# Sequential Edits to a Helical Minibinder Against a DUF3304 Domain-Containing Protein

The target was the DUF3304 domain-containing protein from *Nissabacter* sp. SGAir0207.

Target sequence: MSGIAVTTGLCLMACTLVQRAAALAGYAAVIRGGDGLEDGGLFLPHGRYGHYWCEVSSGGEHYVVDITADQFGCAPVIVRPAYAPDWPRYVPGDQVLVDSHVAELLEDYAKSAAQ

Starting binder sequence: NELKRILEKVIHIFRNFLFGGDDEVSEEELEDFREKIYDLMFKAYLLNTGLTNGDDTDDDDEKEEILDKIADDIDPLLDLFLFVKRRRRRRRRR

Predicted structure:
Amino acid sequence: MSGIAVTTGLCLMACTLVQRAAALAGYAAVIRGGDGLEDGGLFLPHGRYGHYWCEVSSGGEHYVVDITADQFGCAPVIVRPAYAPDWPRYVPGDQVLVDSHVAELLEDYAKSAAQ
Amino acid sequence: NELKRILEKVIHIFRNFLFGGDDEVSEEELEDFREKIYDLMFKAYLLNTGLTNGDDTDDDDEKEEILDKIADDIDPLLDLFLFVKRRRRRRRRR
């Protein structure tokens, strides 16, 4: 379980930065994620992984944006149409759970910044 | 397609800052990162709103307000980047 927490922290932090930047530019941006088990994740032909990514949208255009998938052997930078059927597959899990993990991260940051 | 191109530029810059180079970030490196993000954020905003860069006088006050907001909001974003970069140091990448 500690390995999942480490991966969650790194990719969650990275996609939060992407979401914040996109939101500043006026785009709809949502952090998605899953646990690689029964609740979404990043799926490859050889495995399923817990992961977080950002989904950025404007008008009719929707993109997955991911800068941490190289830990799974994927390209280090991924920007591609959302919900594309190609590998890796980005399968959104329970958004309430994802949002709670984002809130925990931002709370940790706020505590750190209070000094 | 133009959104995709801007996003690719932005996240390439983010990845290089977060995972490249030394964990210690000089003031010069931070200012360079800030300027690049500022420029790309403004371009992304113009694309999203349909405003043009430059000479449309009807848009000038709105553009100035947005530039001011981006400038004001970048500093908290940079602080978050530094927090993440330092936290990455304590967690090994896989």

Structures and binding outcomes alike were computed from models of the two chains together; none was measured.

## L7R, M41Y and R94N

The first design carried three edits to the starting binder, which served as the baseline. L7, in binder helix 1, packed on target residues V56, Y63, V65 and V79. M41, in helix 2, packed on target A21, L24 and A25. R94, in the C-terminal loop, had no steady contact. The edits placed a positive charge at 7, a polar aromatic ring at 41 and a neutral amide at 94.

L7R, M41Y and R94N in the binder: likely a far poorer binder than the baseline, which was kept. The model gave no reliable placement for the new side chains. A charge set among nonpolar target side chains may have contributed, but the three edits were not separated.

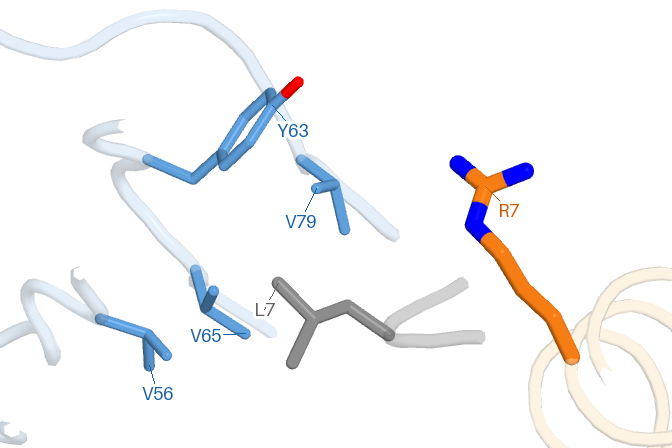
Close-up of L7R laid onto the earlier design's pose, with the old side chain in gray, the new one in orange and target residues V56, Y63, V65 and V79 in blue. Only one of the repeated predictions is pictured each time, with dashes for its possible hydrogen bonds; some don't hold up in repeat predictions, and the text doesn't count them.

## E8R

E8 sat one position further along helix 1, where it packed on target V79. The edit exchanged its negative charge for a positive one on a longer side chain.

The modeled complex suggested that E8R, versus the baseline, loosened binding to the target, and the baseline was unchanged. The binder's placement was too uncertain to read new contacts. The reversed charge may have suited this edge of the interface poorly, though the contact with V79 alone does not establish that.

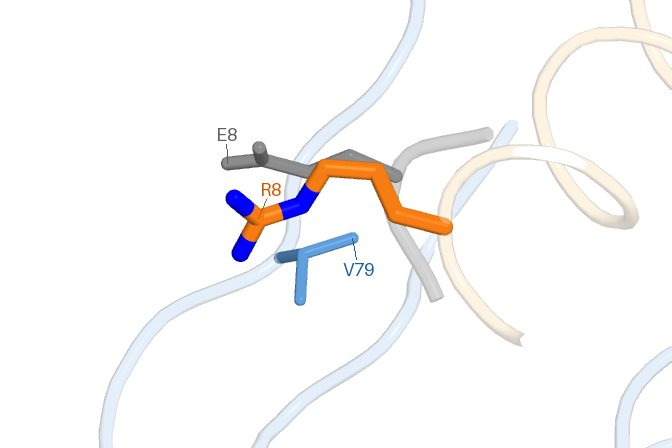
Close-up of E8R with target residue V79.

## E8P

The same residue, still glutamate in the baseline and still packed on target V79, was next replaced by proline. This removed the charge and put a rigid ring into the helix.

As a variant of the baseline, E8P was predicted to be a much weaker binder of the target, and it was not carried forward. No dependable contacts could be read for P8. Proline lacks the backbone N–H that helices normally use, so a disturbed helix 1 is a plausible cause.

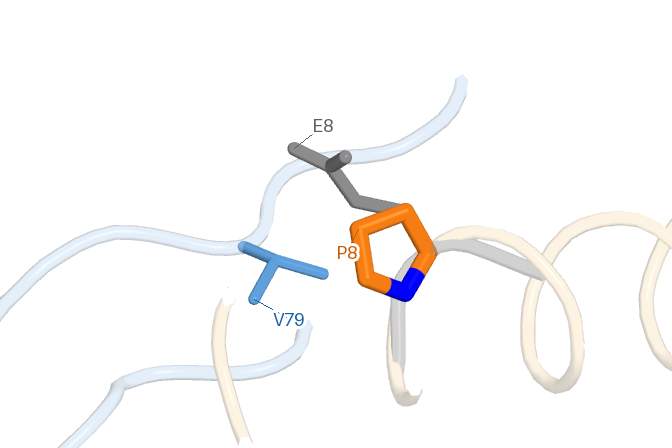
Close-up of E8P with target residue V79.

## F19L

F19, near the end of helix 1, packed on target L10 and T68. Leucine kept the position nonpolar but gave up the aromatic ring and some bulk.

F19L in the binder: likely on par with the baseline, which stayed as it was. L19 kept only a marginal contact with target L10, and the contact with T68 was gone. The likely reading is that this position needs a nonpolar side chain more than it needs an aromatic one.

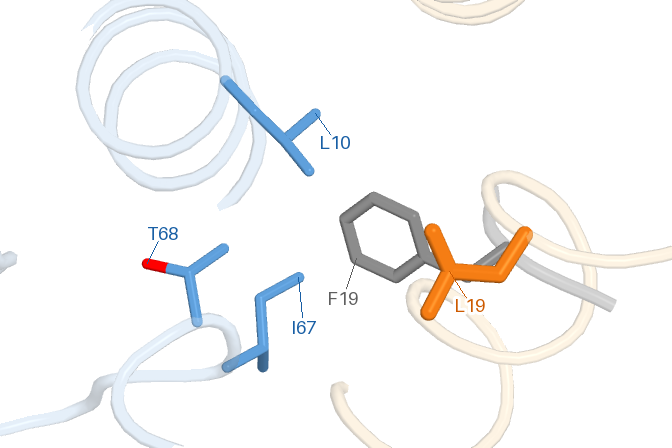
Close-up of F19L with target residues L10, I67 and T68.

## F81E, F83Y and R88F

These three edits all fell in helix 3. F81 packed on target L17, F83 on target Y109 and S112, and R88 on target L10. The design put an acid at 81, added a hydroxyl to the ring at 83 and replaced a charged side chain with an aromatic one at 88.

The modeled complex suggested that this combination, versus the baseline, greatly loosened binding to the target. The baseline was retained. No trustworthy pose was available for any of the three new residues. An acid facing nonpolar L17 is a reasonable suspect, but this design alone could not assign the loss.

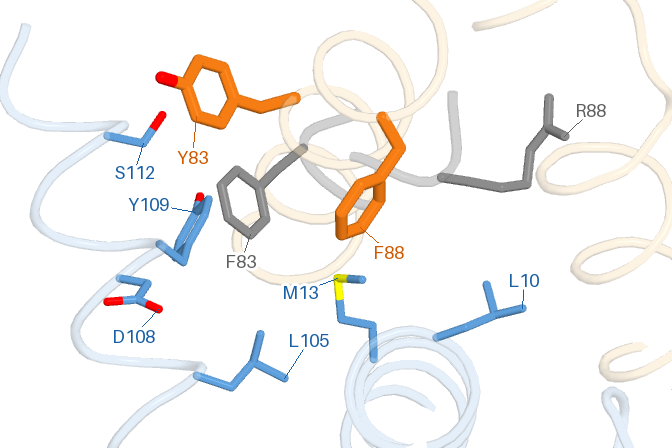
Close-up of F83Y and R88F laid onto the earlier design's pose, with target residues L10, M13, L105, D108, Y109 and S112.

## L7A

L7 was edited again, this time alone. In the baseline it still packed on target V56, Y63, V65 and V79, a patch formed by strands. Alanine stayed nonpolar but removed most of the side chain.

As a variant of the baseline, L7A was predicted to be a much weaker binder of the target, so leucine remained. A7 could not be placed with confidence. The loss of nonpolar bulk facing these four residues probably mattered, since here no charge was introduced.

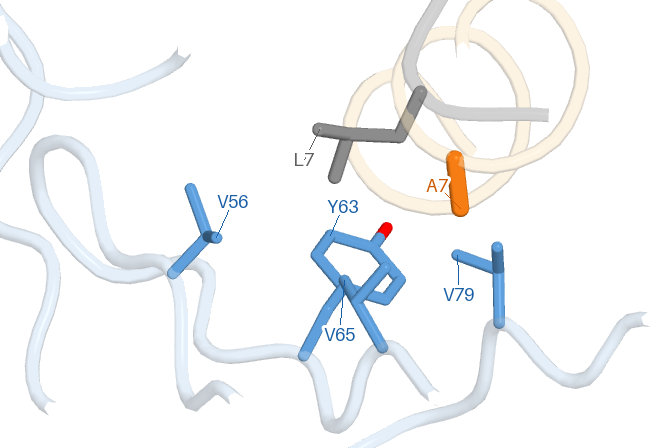
Close-up of L7A laid onto the earlier design's pose, with target residues V56, Y63, V65 and V79.

## P76I

The binder's own P76, in helix 3, made only a slight contact with target Y109. Isoleucine offered a larger, more flexible nonpolar side chain in place of the proline ring.

P76I in the binder: likely a far poorer binder than the baseline, which was kept. No settled contacts could be read for I76. So slight a contact does not explain so large a predicted loss; an effect on the binder's own structure is possible but was not shown.

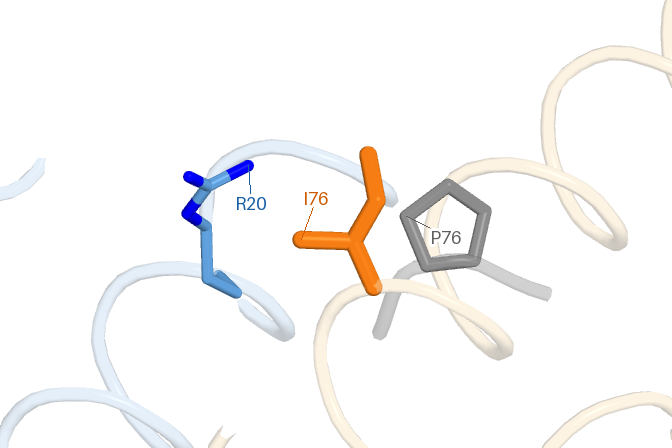
Close-up of P76I in the binder with target residue R20.

## N48V

N48, in helix 2, used its side chain to hydrogen-bond the backbone of target G26. Its own backbone hydrogen-bonded target Y27, and it also packed on Y27. Valine is nonpolar and cannot make side-chain hydrogen bonds.

The modeled complex suggested that N48V, versus the baseline, greatly loosened binding to the target. Asparagine was retained. The position of V48 was unresolved, but loss of the side-chain hydrogen bond to G26 is a likely contributor.

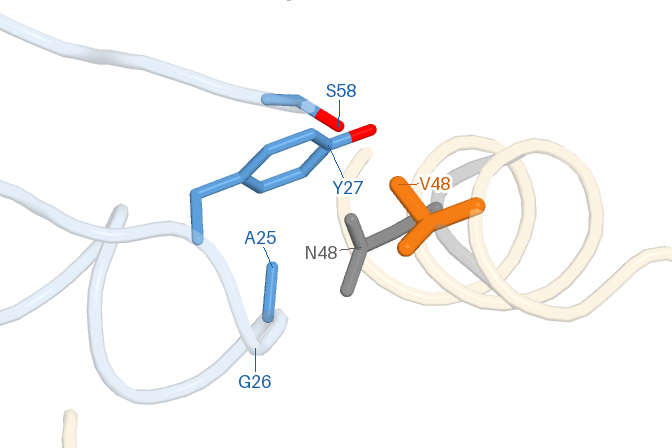
Close-up of N48V laid onto the earlier design's pose, with target residues A25, G26, Y27 and S58.

## L18H, F81D and R93D

L18 in helix 1 and F81 in helix 3 both packed on target L17, while R93, in the C-terminal loop, had no steady contact. The edits introduced a polar ring at 18 and acids at 81 and 93.

As a variant of the baseline, this design was predicted to be a much weaker binder of the target, and none of its edits was kept. The model did not settle on contacts for the new residues. Two polar replacements around nonpolar L17 may have been costly, but their shares could not be told apart.

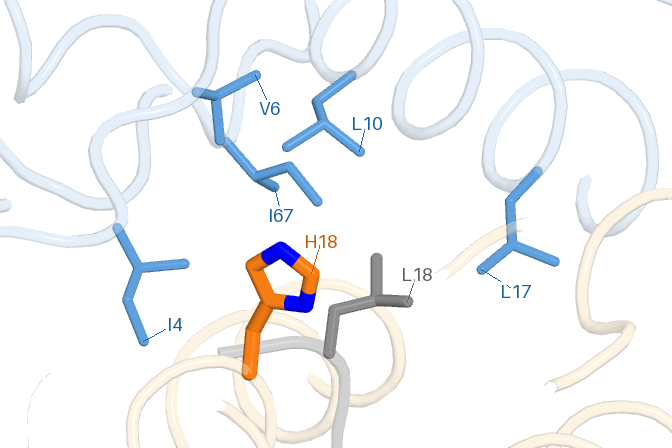
Close-up of L18H with target residues I4, V6, L10, L17 and I67.

## I11R

I11, in the middle of helix 1, packed on target V18, V65, I67, V77 and V79. Arginine brought a long, positively charged side chain to that nonpolar group.

I11R in the binder: likely a far poorer binder than the baseline, which remained in place. R11 had no reliable position in the model. Placing a charge among five nonpolar residues is the probable difficulty.

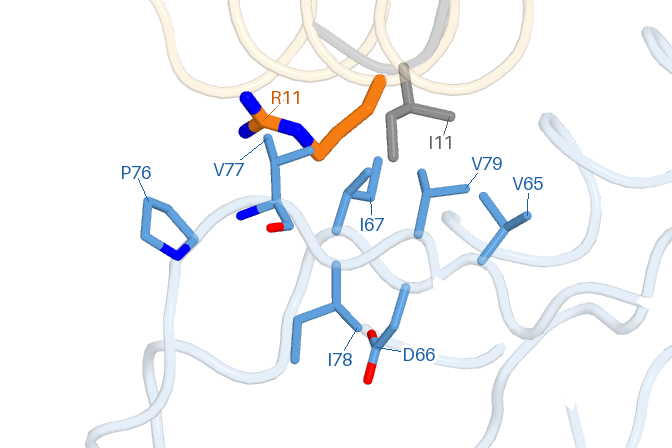
Close-up of I11R laid onto the earlier design's pose, with target residues V65, D66, I67, P76, V77, I78 and V79.

## F83W

F83, in helix 3, packed on target Y109 and S112, both in a target helix. Tryptophan kept the aromatic character, enlarged the ring system and added an N–H group.

The modeled complex suggested that F83W, versus the baseline, tightened binding to the target, so W83 was carried forward into a new baseline. W83 packed on target L105, D108, Y109 and S112 and hydrogen-bonded S112. Elsewhere, binder H12 gained packing on target V77. The larger aromatic surface and the added hydrogen bond offer a likely explanation.

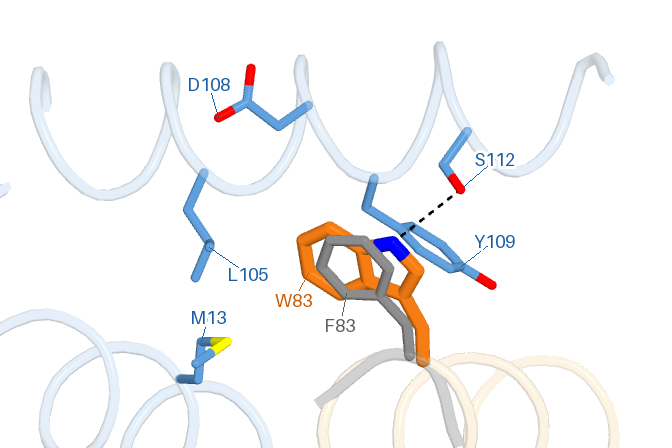
Close-up of F83W with target residues M13, L105, D108, Y109 and S112.

## L80E

With W83 in place, the next edit fell at L80 in helix 3, which packed on target L17 and Y109. Glutamate was of broadly similar length but carried a negative charge.

As a variant of the baseline, L80E was predicted to be a much weaker binder of the target, and leucine was kept. E80 could not be placed reliably. The cost of setting a charge against the nonpolar surface of L17 and Y109 is the likely cause.

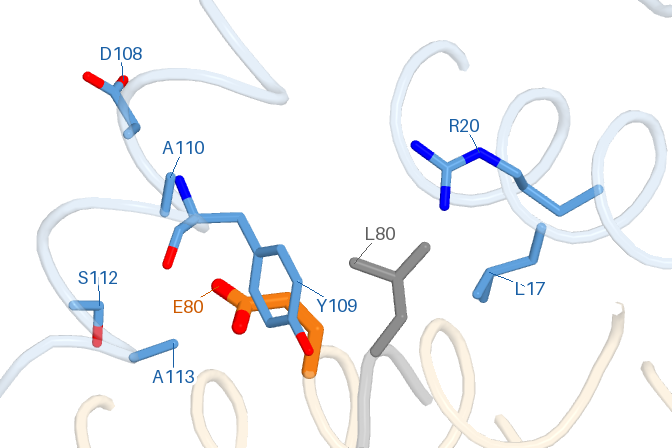
Close-up of L80E laid onto the earlier design's pose, with target residues L17, R20, D108, Y109, A110, S112 and A113.

## I11A

I11 still packed on target V18, V65, I67, V77 and V79. Alanine left the position nonpolar but much smaller.

I11A in the binder: likely a better binder than the baseline. A11 joined W83 in the new baseline. A11 packed only on target V77; binder F14 gained packing on target L17, while binder A44 lost its packing on target Y27. These contacts do not explain the predicted gain, because the edited residue itself touched less of the target.

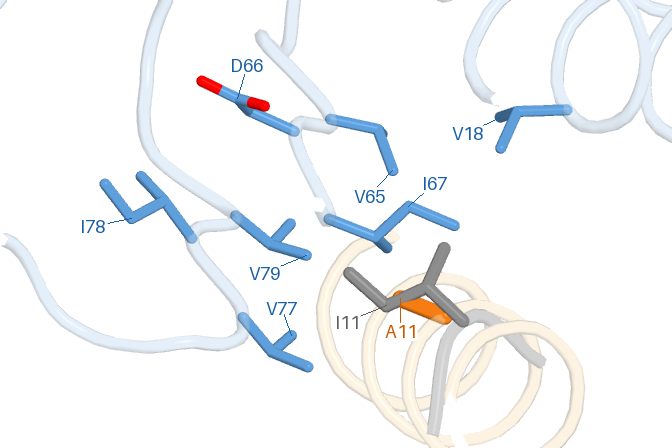
Close-up of I11A with target residues V18, V65, D66, I67, V77, I78 and V79.

## R15Y

R15, in helix 1, formed a salt bridge with target D70. Its side chain also hydrogen-bonded the backbone of target I67 and P76, and it packed on P76. Tyrosine gave up the positive charge for an aromatic ring with a hydroxyl.

The modeled complex suggested that R15Y, versus the baseline, did not change binding to the target, and R15 was retained. Y15 packed on target I67, D70, P76 and V77 and hydrogen-bonded D70. Binder N1 gained a hydrogen bond to target E61, and binder F19 gained packing on I67. The new packing and hydrogen bond may have offset the lost salt bridge.

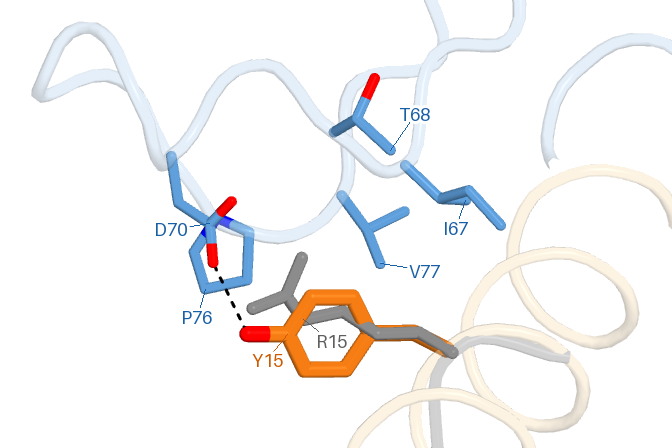
Close-up of R15Y with target residues I67, T68, D70, P76 and V77.

## F81D

F81 in helix 3, packed on target L17, was now changed alone. Aspartate replaced a large aromatic side chain with a short, negatively charged one.

As a variant of the baseline, F81D was predicted to be a much weaker binder of the target, and phenylalanine remained. The binder shifted in the model, and D81 made no steady contact. R15 gained packing on target I67 and V77 but lost its hydrogen bond to P76; L18 gained packing on A14; A11 lost V77, and F14 lost V18. Loss of the nonpolar ring against L17 probably contributed.

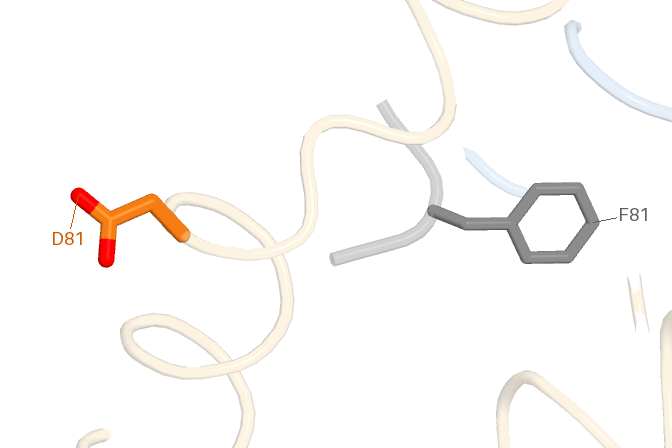
Close-up of F81D with the old binder laid onto the new pose; no target residue is close enough to be drawn.

## K4R

K4, near the start of helix 1, packed on target Y63 and V79. Arginine preserved the positive charge but had a larger, flatter end group.

K4R in the binder: likely on par with the baseline, which kept its lysine. R4 packed on target Y63, V79 and R80, and its side chain hydrogen-bonded the backbone of V79. Binder R15 gained packing on target V77, while A11 lost it. The shared charge may explain why the two residues were near equivalents.

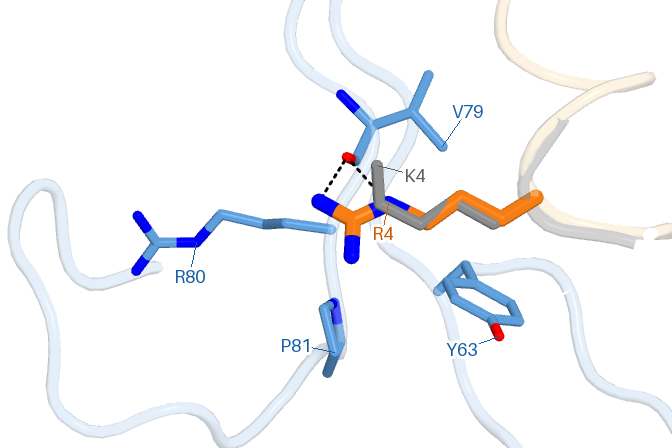
Close-up of K4R with target residues Y63, V79, R80 and P81.

## L3K, R15Y and R91M

L3, at the start of helix 1, packed on target Y27 and Y63. R15 had its salt bridge with D70, its side-chain hydrogen bonds to the backbone of I67 and P76, and its packing on P76. R91, late in helix 3, had no steady contact in this baseline. The edits put a positive charge at 3, tyrosine at 15 and a nonpolar side chain at 91.

The modeled complex suggested that the combination, versus the baseline, tightened binding to the target, and all three edits were carried forward. K3 hydrogen-bonded target Y27 through its backbone and also hydrogen-bonded S58. Y15 made the same contacts as when tested alone, while M91 lightly touched V6, L10 and M13. Since R15Y alone had been predicted neutral, the gain probably depended on L3K, R91M or the combination; their shares remain unknown.

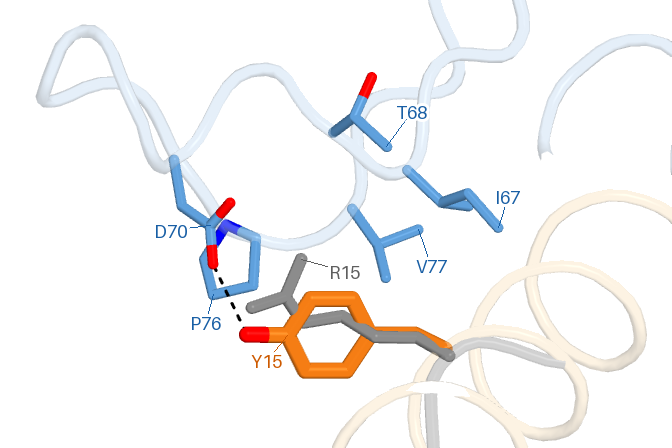
Close-up of R15Y with target residues I67, T68, D70, P76 and V77.

## The final design

The best design overall was this last one, carrying L3K, I11A, R15Y, F83W and R91M. It was predicted to bind far better than the starting binder.

Final binder sequence: NEKKRILEKVAHIFYNFLFGGDDEVSEEELEDFREKIYDLMFKAYLLNTGLTNGDDTDDDDEKEEILDKIADDIDPLLDLFLWVKRRRRRMRRR

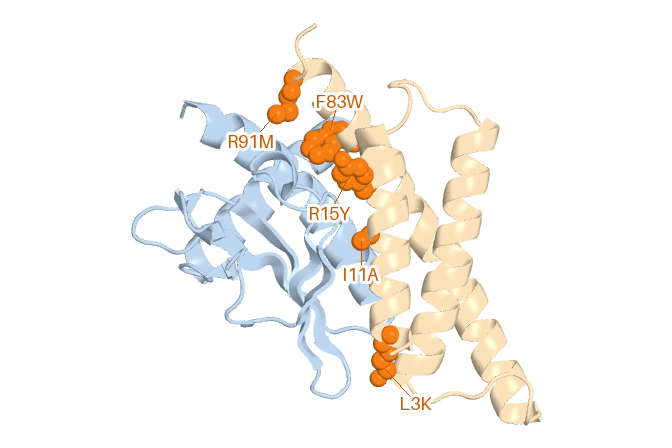
The whole final complex, with the target in pale blue, the binder in pale orange and the side chains that differ from the start as orange spheres.

## What this target wants from a binder

The predictions favored a nonpolar core spread over helices 1 and 3. L7 should stay a bulky nonpolar residue against V56 and Y63, since alanine alone was costly. L80 and F81 should stay nonpolar around L17; an acid at either position was predicted to be very harmful. At 83, tryptophan was favored for its contacts with L105, D108, Y109 and S112.

Size was not always an advantage. Position 11 favored small alanine over isoleucine, while arginine was strongly disfavored. Position 19 accepted phenylalanine or leucine.

Polar contacts mattered at the edges. N48 should be kept near G26 and Y27. Position 15 accepted arginine or tyrosine near D70, and position 4 accepted lysine or arginine near V79. E8 was favored over arginine and, more strongly, over proline. The binder's P76 is best left alone, though its contacts do not show why.

Other lessons are less certain. K3 and M91 belonged to a favored combination, but neither was tested alone. The edits at 18, 41, 88, 93 and 94 appeared only in unfavorable combinations, so those designs do not show what each position requires.